A helical surface that mixes greasy and charged side chains poses a chemical problem for a binder. Covering hydrocarbon pays, but stripping water from a charge costs energy unless a polar partner takes the water's place. We meet this problem in a bacterial phosphoribosyl-ATP pyrophosphatase, an enzyme of histidine biosynthesis, and our binder is a nanobody. Every structure and binding effect here is predicted; none is measured.

Target sequence: MKTGTSATMFQRVYDVILERKNYSPDNSYVASLMDKGIDSILKKIGEESAEVILATKNENRKEQIHEITDLWFHLLILMGYQGITIEDISQELKKRFGQSGLEEKVQR

Starting nanobody: EVQLVESGGGLVQAGGSLRLSCAASGSAFLFNSEGWYRQAPGKQRVVVASINFVGDTEYSNSVKGRFTISRDNAKNTVYLQMNSLKPEDTAVYYCWLGLPRRKEYWGQGTQVTVSS

Structure prediction before any mutation:
Amino acid sequence: MKTGTSATMFQRVYDVILERKNYSPDNSYVASLMDKGIDSILKKIGEESAEVILATKNENRKEQIHEITDLWFHLLILMGYQGITIEDISQELKKRFGQSGLEEKVQR
Amino acid sequence: EVQLVESGGGLVQAGGSLRLSCAASGSAFLFNSEGWYRQAPGKQRVVVASINFVGDTEYSNSVKGRFTISRDNAKNTVYLQMNSLKPEDTAVYYCWLGLPRRKEYWGQGTQVTVSS
């Protein structure tokens, strides 16, 4: 089994998003959403967040997984639009939750 | 709205080849996955081949090594190259497109007939 299969999939999806943002808006959902501008991307994130809440309250695990996946997809679109990489997010997580005690003492 | 139009079907002798095309028209949409299904007379519609958003492909065992699915995202077109055709490949072939939130679209189907 390849190392990091789940994490690899998010990176693979992000890479496709970066490629497709350069397509014609008529031929790519990603390019179309980006062409409409950041507010359109933000609206989709809000809508998918609401769908996650509804699926969770309805106790429908299959739908819940689908809506969480749709939310993640649109977060990746926002990241691609803003130039925020998966590595940027990983480093922020490391800073908050993986910082060593030695590094913390030096910064005090 | 998305419309799917299949083409490329027809009559071919066993051992021959056909290339099916599926052109998507309408508004730009996210292509989560595309695929080809087939339905032989009196049988259920079954998956033949699929390709997902990141380009990974899957094939039914009966067509592995003989059929190849591919995609031209710039043209919104999915292809099925069918080589080494057998009489048991005779069926109506349907293009399928899956979108987020469980939306899916089907083409009208194209007949493939393989004579012995």
């Amino acid at each position: 089994m390849k190392t990091g299969t789940s994490a690899t999939m998010f990176q693979r999806v992000y890479d496709v998003i970066l490629e497709r943002k350069n397509y014609s808006p008529d031929n790519s959902y990603v390019a179309s959403l980006m062409d409409k501008g950041i507010d359109s991307i933000l609206k989709k994130i809000g809508e998918e967040s609401a769908e996650v809440i509804l699926a969770t309250k309805n106790e429908n695990r299959k739908e819940q997984i689908h809506e969480i996946t749709d939310l993640w997809f649109h977060l990746l679109i926002l990241m691609g639009y803003q130039g925020i990489t998966i590595e940027d997010i990983s480093q922020e997580l490391k800073k908050r939750f993986g910082q060593s005690g030695l590094e913390e003492k030096v910064q005090r | 709205e998305v419309q799917l139009v299949e083409s490329g079907g027809g009559l071919v002798q066993a051992g021959g080849s056909l290339r099916l095309s599926c052109a998507a028209s309408g508004s730009a949409f996210l292509f989560n996955s595309e695929g080809w299904y087939r339905q032989a007379p009196g049988k259920q519609r079954v998956v033949v081949a699929s390709i997902n958003f990141v380009g990974d492909t899957e094939y039914s065992n009966s067509v592995k090594g003989r059929f190849t699915i591919s995609r031209d995202n710039a043209k919104n077109t999915v292809y099925l190259q069918m080589n080494s055709l057998k009489p048991e490949d005779t069926a109506v072939y349907y293009c399928w497109l899956g979108l987020p939130r469980r939306k899916e679209y089907w083409g009208q189907g194209t007949q493939v007939t393989v004579s012995s």

Numbering runs sequentially along each chain, without an antibody numbering scheme. Mutations are always in the binder, mostly in its CDR loops, and each round is built on and compared with the running best. Initially that is the starting nanobody, which has no reliable docking position.

Round 1 combines F29Y in CDR1, V54N and D56T in CDR2, and P100N in CDR3, which are predicted to make the nanobody bind worse. Three hydrophobic side chains become more polar and a charge disappears. Neither version docks convincingly, so contacts cannot explain the loss.

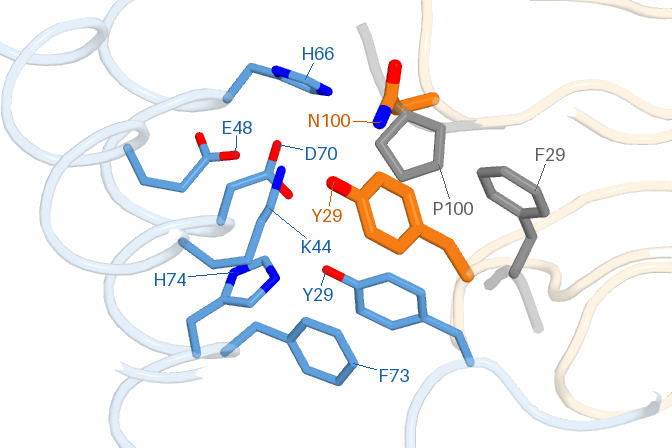
F29Y and P100N near target Tyr29, Asp70 and Phe73, with the old binder overlaid on the new pose, old side chains gray, new ones orange and target residues blue. Here and below, any dashes link polar atoms that lie close in one sampled model; the text follows the consensus of the predictions, so the two can differ.

Round 2 tries D56S and R101Y, and predicted binding weakens relative to the running best. CDR2 and CDR3 each trade a charge for a hydroxyl group, and the placement remains uncertain.

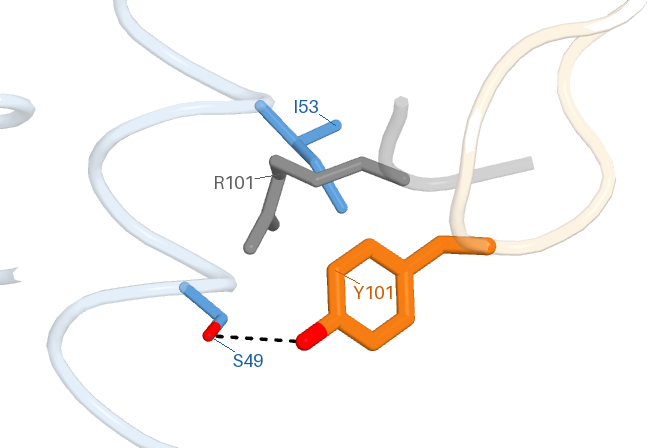
R101Y with target Ser49 and Ile53, the old binder overlaid on the new pose.

Round 3 brings F53W and D56Y, which, per the model, probably impair recognition. These bulkier CDR2 side chains also yield no trustworthy pose, and we keep the starting sequence.

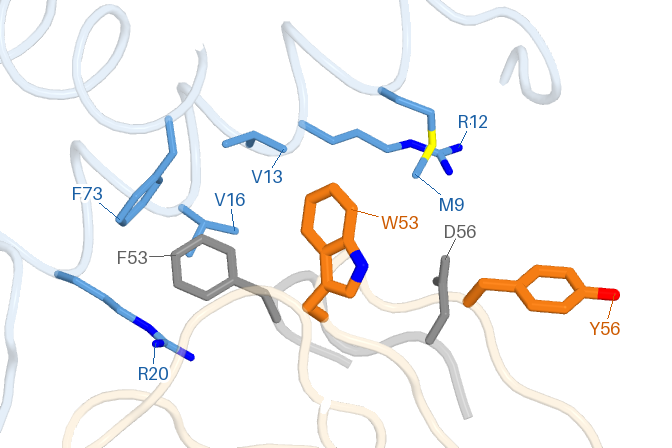
F53W and D56Y with target Met9, Arg12, Val13, Val16, Arg20 and Phe73.

Round 4 pairs F29V with F31Y in CDR1, and the takeaway is that predicted binding improves greatly. A credible pose appears, in which binder Val29 just grazes target Tyr29 and binder Tyr31 hydrogen-bonds to target Arg20. The smaller side chain may let the loop settle, and the new hydroxyl may orient it, but we cannot divide the credit. Both mutations enter the running best.

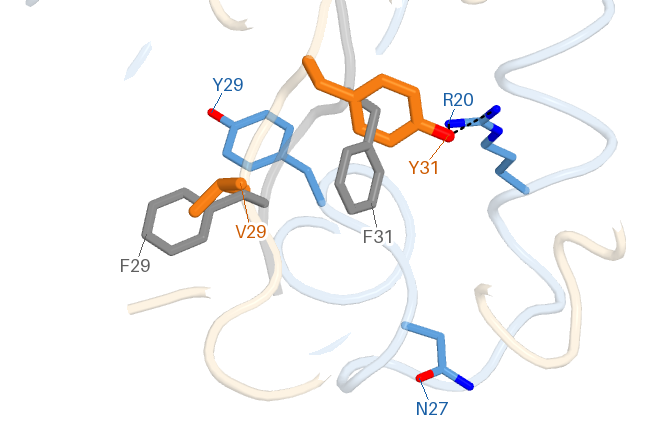
F29V and F31Y with target Arg20, Asn27 and Tyr29.

Round 5 makes L30F and R101K, which should leave the nanobody binding about as well as before. Binder Phe30 rests against target Tyr29 and Phe73, as leucine does. Binder Arg101 forms salt bridges with target Glu63, Glu67 and Asp70, whereas lysine keeps only the Glu67 bridge and leans on target His66. Binder Tyr31 also loses its bond to target Arg20. The changes may offset one another, and neither mutation is kept.

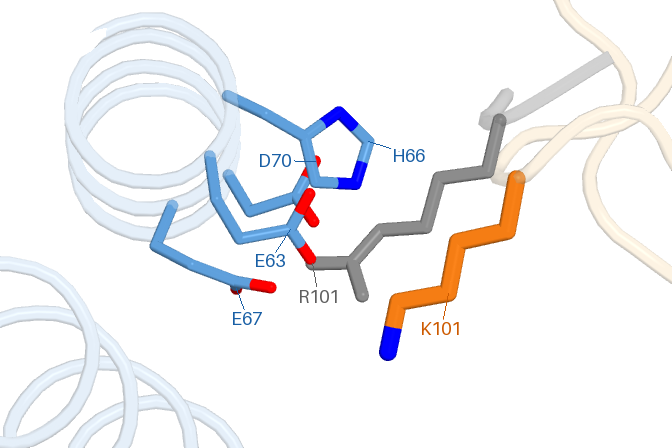
R101K with target Glu63, His66, Glu67 and Asp70.

Round 6 tests L30I and F53G, and predicted binding falls far below the running best. No dependable pose survives. Binder Phe53 normally lies against target Val16, Arg20 and Phe73, so deleting its ring plausibly leaves a hydrophobic gap. Branching near the backbone at binder position 30 could contribute too.

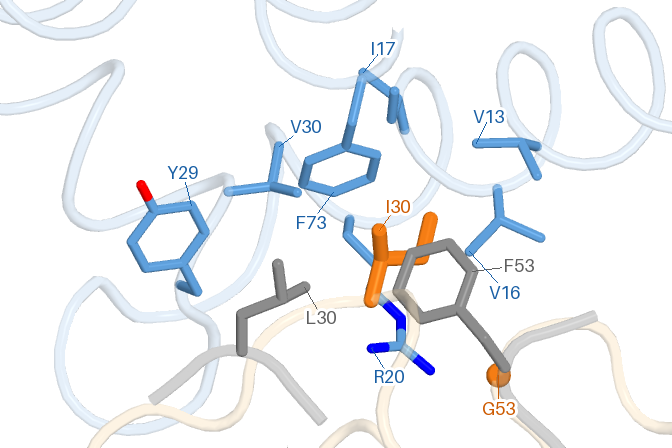
L30I and F53G overlaid on the earlier pose, with target Val16, Arg20, Tyr29 and Phe73.

Round 7 introduces Y31D and F53Y, which the model suggests impair recognition. Binder Asp31 replaces the hydrogen bond to target Arg20 with a salt bridge, and bonds to target Ser28 and the backbone of Tyr29 and Val30. Binder Tyr53 keeps target Val16 and Phe73 but exchanges Arg20 for Val13. The pose shifts, and binder Leu30 leaves its aromatic partners. The added polar bonds may not repay the lost packing and displaced water.

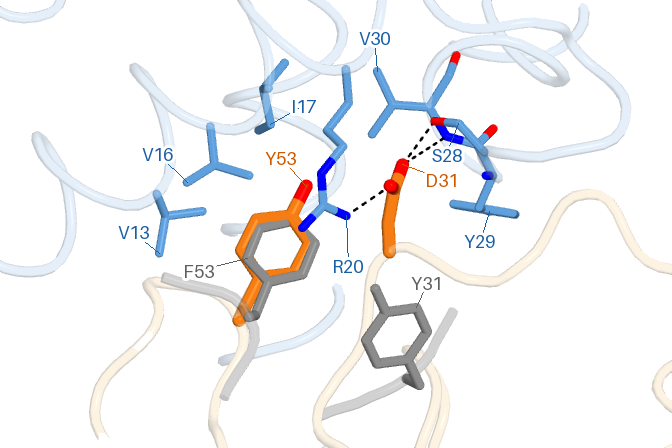
Y31D and F53Y with target Val13, Val16, Arg20, Ser28, Tyr29 and Val30.

Round 8 combines L30F, F53Y, V54S and R101V, and the upshot is that predicted binding deteriorates sharply. The pose becomes unreliable. Serine offers less hydrocarbon to target Met9, Arg12 and Val13 than binder Val54 does, and valine cannot replace the salt bridges of binder Arg101. Either loss could matter, as could the altered rings.

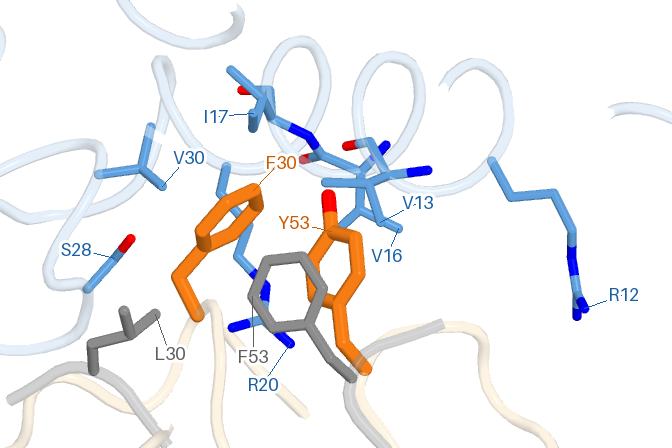
L30F and F53Y overlaid on the earlier pose, with target Val13, Val16, Arg20 and Val30.

Round 9 makes L30G, E34M, R101K and R102G, which are expected to make the nanobody bind worse. Binder Gly30 gives up leucine's packing and only brushes target Tyr29, while binder Lys101 again bridges only to target Glu67. Binder Tyr31 moves from target Arg20 to Asp70 and Phe73. Binder positions 34 and 102 have no lasting contact before or after, and no single cause stands out.

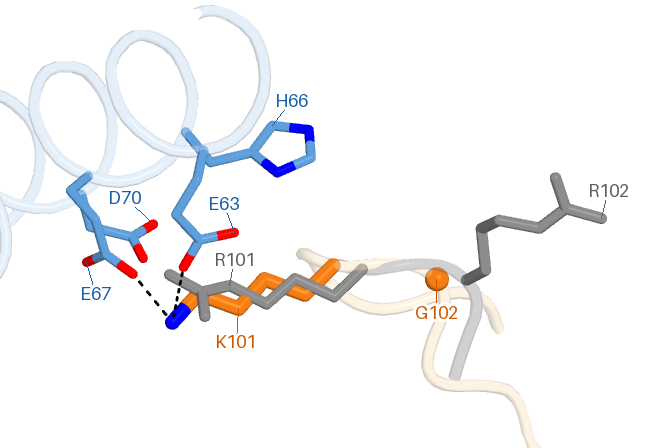
R101K and R102G with target Glu63, His66, Glu67 and Asp70.

Round 10 tries G26R and L30D in CDR1, and predicted binding is essentially unchanged relative to the running best. Binder Arg26 finds no stable partner where glycine skims target Asp26. Binder Asp30 loses target Phe73 but bridges to Arg20 and bonds to Ser28 and the neighboring backbone, while binder Tyr31 releases Arg20. This looks like an even trade, and the round 4 design stays.

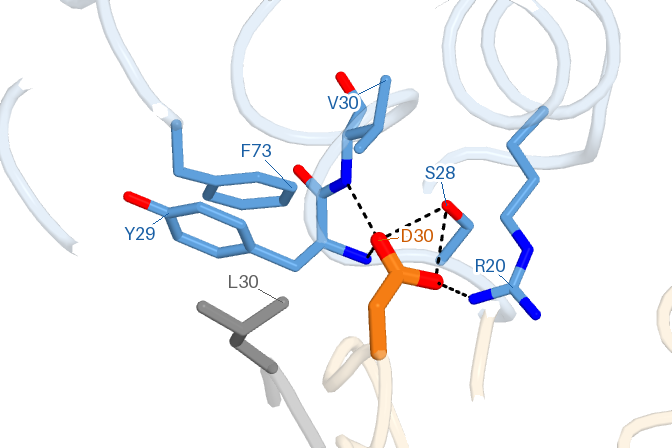
L30D with target Arg20, Ser28, Tyr29, Val30 and Phe73.

Round 11 brings V29S, L30I, Y31N and F53R, which, per the model, probably impair recognition severely. Docking is no longer credible. Binder Tyr31 and Phe53 both lose their rings, and the new arginine would put a positive charge in a greasy patch beside target Arg20, a likely mismatch.

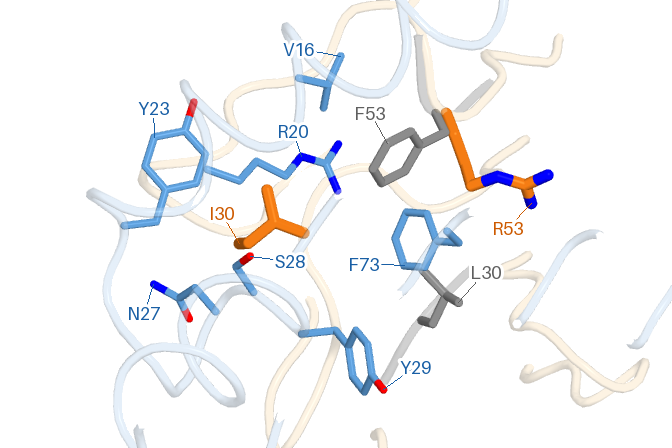
L30I and F53R overlaid on the earlier pose, with target Val16, Arg20, Tyr29 and Phe73.

Round 12 tests A28Y, F53M, V54T and D56R, and the lesson is that predicted binding deteriorates greatly. Again no pose can be trusted. Binder Asp56 normally pairs with target Arg12, so reversing its charge could turn attraction into repulsion. Tyrosine may also crowd target Ser28, where binder Ala28 sits, while methionine and threonine alter the hydrophobic face of CDR2.

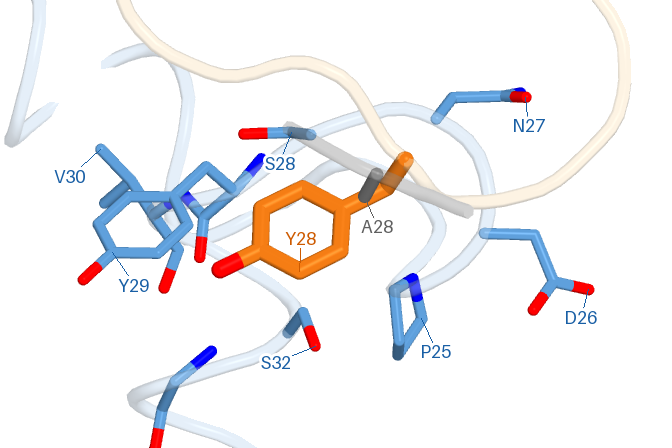
A28Y overlaid on the earlier pose, with target Asp26, Asn27, Ser28 and Tyr29.

Round 13 pairs L30G with L99G, which are predicted to make the nanobody bind better. The pose shifts, and binder Gly30 replaces leucine's packing with a backbone hydrogen bond to target Arg20. Binder Val29 bonds backbone to backbone with target Tyr29, and binder Tyr31 leaves Arg20 to pack on that tyrosine and bond to target Asp70.

Binder position 99, in CDR3, has no lasting contact in either form. Glycine may let the loops reseat, but L30G also appears in the unsuccessful round 9, so any benefit seems to depend on its company. Both glycines join the running best.

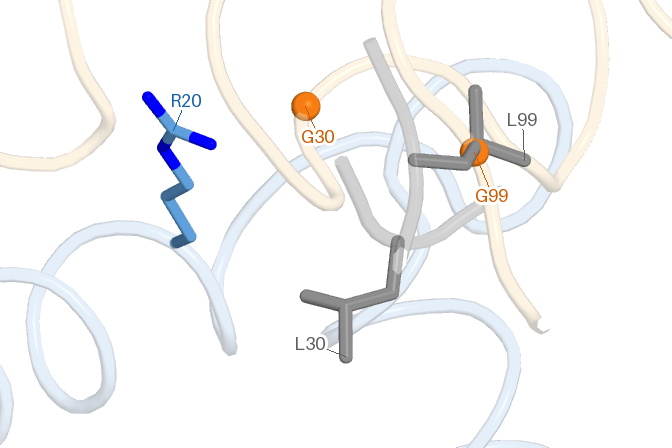
L30G and L99G with target Arg20, the old binder overlaid on the new pose.

Round 14 introduces G26K and P100K, and predicted binding is much weakened relative to the running best. Binder Lys26 only grazes target Asp26. Binder Pro100 packs on target Tyr29, whereas lysine bridges to target Glu48 and approaches the like charge of target Lys44. The backbone bonds of binder Val29 and Gly30 vanish, suggesting that the new salt bridge cannot make up for an unseated CDR1.

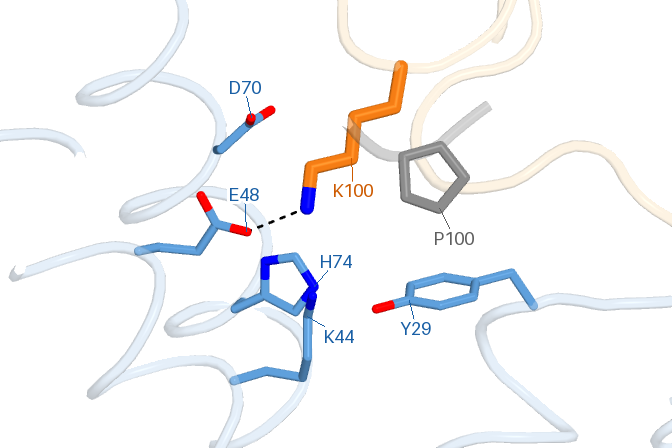
P100K with target Tyr29, Lys44, Glu48, Asp70 and His74.

Round 15 makes Y31W and V54T, which the model suggests badly impair recognition. The pose becomes doubtful. Binder Tyr31 fits against target Tyr29, Phe73 and His74 while bonding to Asp70, an arrangement the larger tryptophan may not reproduce. Threonine matches the shape of binder Val54 but would carry a hydroxyl toward target Met9, Val13 and Val16.

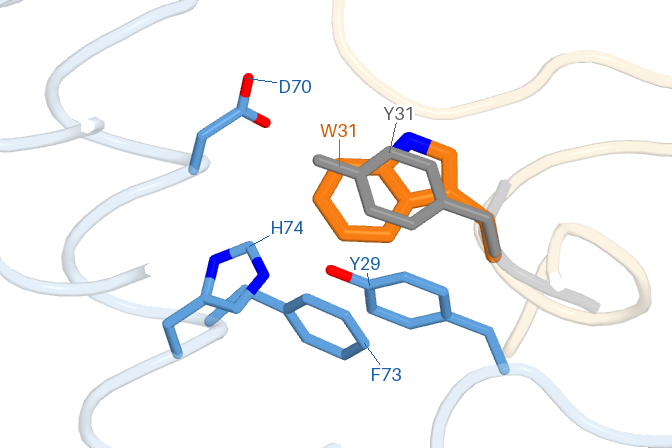
Y31W with target Tyr29, Asp70, Phe73 and His74.

Round 16 combines A28L, N32G, S33I and R102M, and the takeaway is that predicted binding improves. Binder Leu28 packs on target Tyr29, which alanine hardly reaches. Binder Arg102, by now bridging to target Glu63, gives way to a methionine that lies along target Lys62, Glu63 and His66. Even charged side chains have hydrocarbon stems to pack against.

Binder Phe53 also gains target Val30, though binder Pro100 leaves target Tyr29. Binder positions 32 and 33 make no lasting contact, so any effect there is presumably indirect. All four mutations are carried forward, with none individually credited.

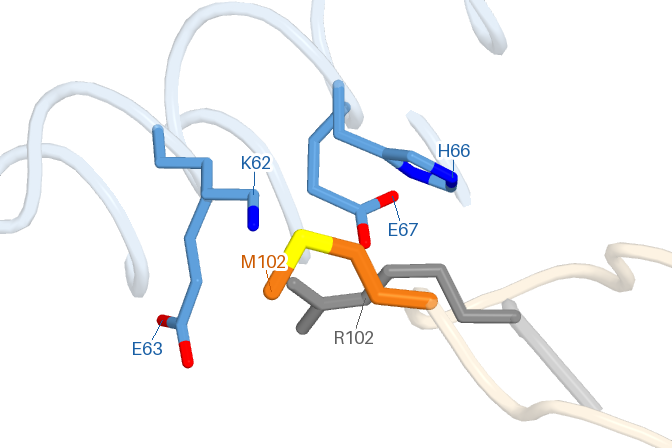
R102M with target Lys62, Glu63, His66 and Glu67.

Round 17 tries L28A, V29A, T57S and R101T, which are expected to make the nanobody bind far worse. Binder Ala28 loses target Tyr29, while binder Ala29 keeps valine's contacts and binder position 57 remains without a partner. Threonine forfeits the salt bridge that binder Arg101 now makes with target Glu51, and binder Met102 slips off target Lys62 and Glu63. Loosening both CDR1 and CDR3 plausibly explains the drop.

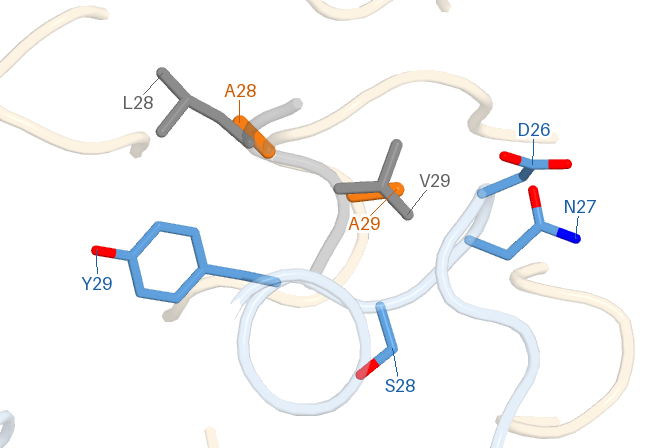
L28A and V29A with target Asp26, Asn27, Ser28 and Tyr29.

The overall best is the round 16 design, which has a confidently modelled interface and is predicted to bind far better than the start. It carries A28L, F29V, L30G, F31Y, N32G, S33I, L99G and R102M.

Final nanobody: EVQLVESGGGLVQAGGSLRLSCAASGSLVGYGIEGWYRQAPGKQRVVVASINFVGDTEYSNSVKGRFTISRDNAKNTVYLQMNSLKPEDTAVYYCWLGGPRMKEYWGQGTQVTVSS

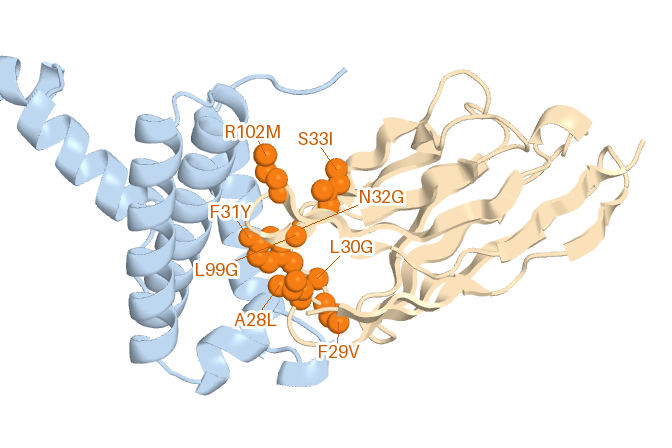
The final complex, with the target pale blue, the binder pale orange and side chains that differ from the start as orange spheres.

What does this target want? The predictions favor a hydrophobic CDR2, with binder Phe53 against target Val13, Val16, Ile17, Arg20, Val30 and Phe73, and binder Val54 against target Met9, Arg12, Val13 and Val16. In CDR1 they favor leucine at 28 to cover target Tyr29, compact valine and glycine at 29 and 30 with their backbones bonding to target Tyr29 and Arg20, and tyrosine at 31 to pack among the target's rings and reach Asp70.

Around this core, they favor an acid at binder position 56 facing target Arg12, an arginine at 101 facing the target's acids, and a flexible hydrophobic side chain at 102. The framework helps too, with binder Asn73 on target Tyr23 and binder Asn76 bonding to target Asp26 and Asn27.

The predictions argue against replacing binder Phe53 or Tyr31, making position 54 polar, removing the charge at 56 or 101, and gaining salt bridges at the expense of CDR1's fit. Because every round changes several residues, these preferences are inferences from combinations.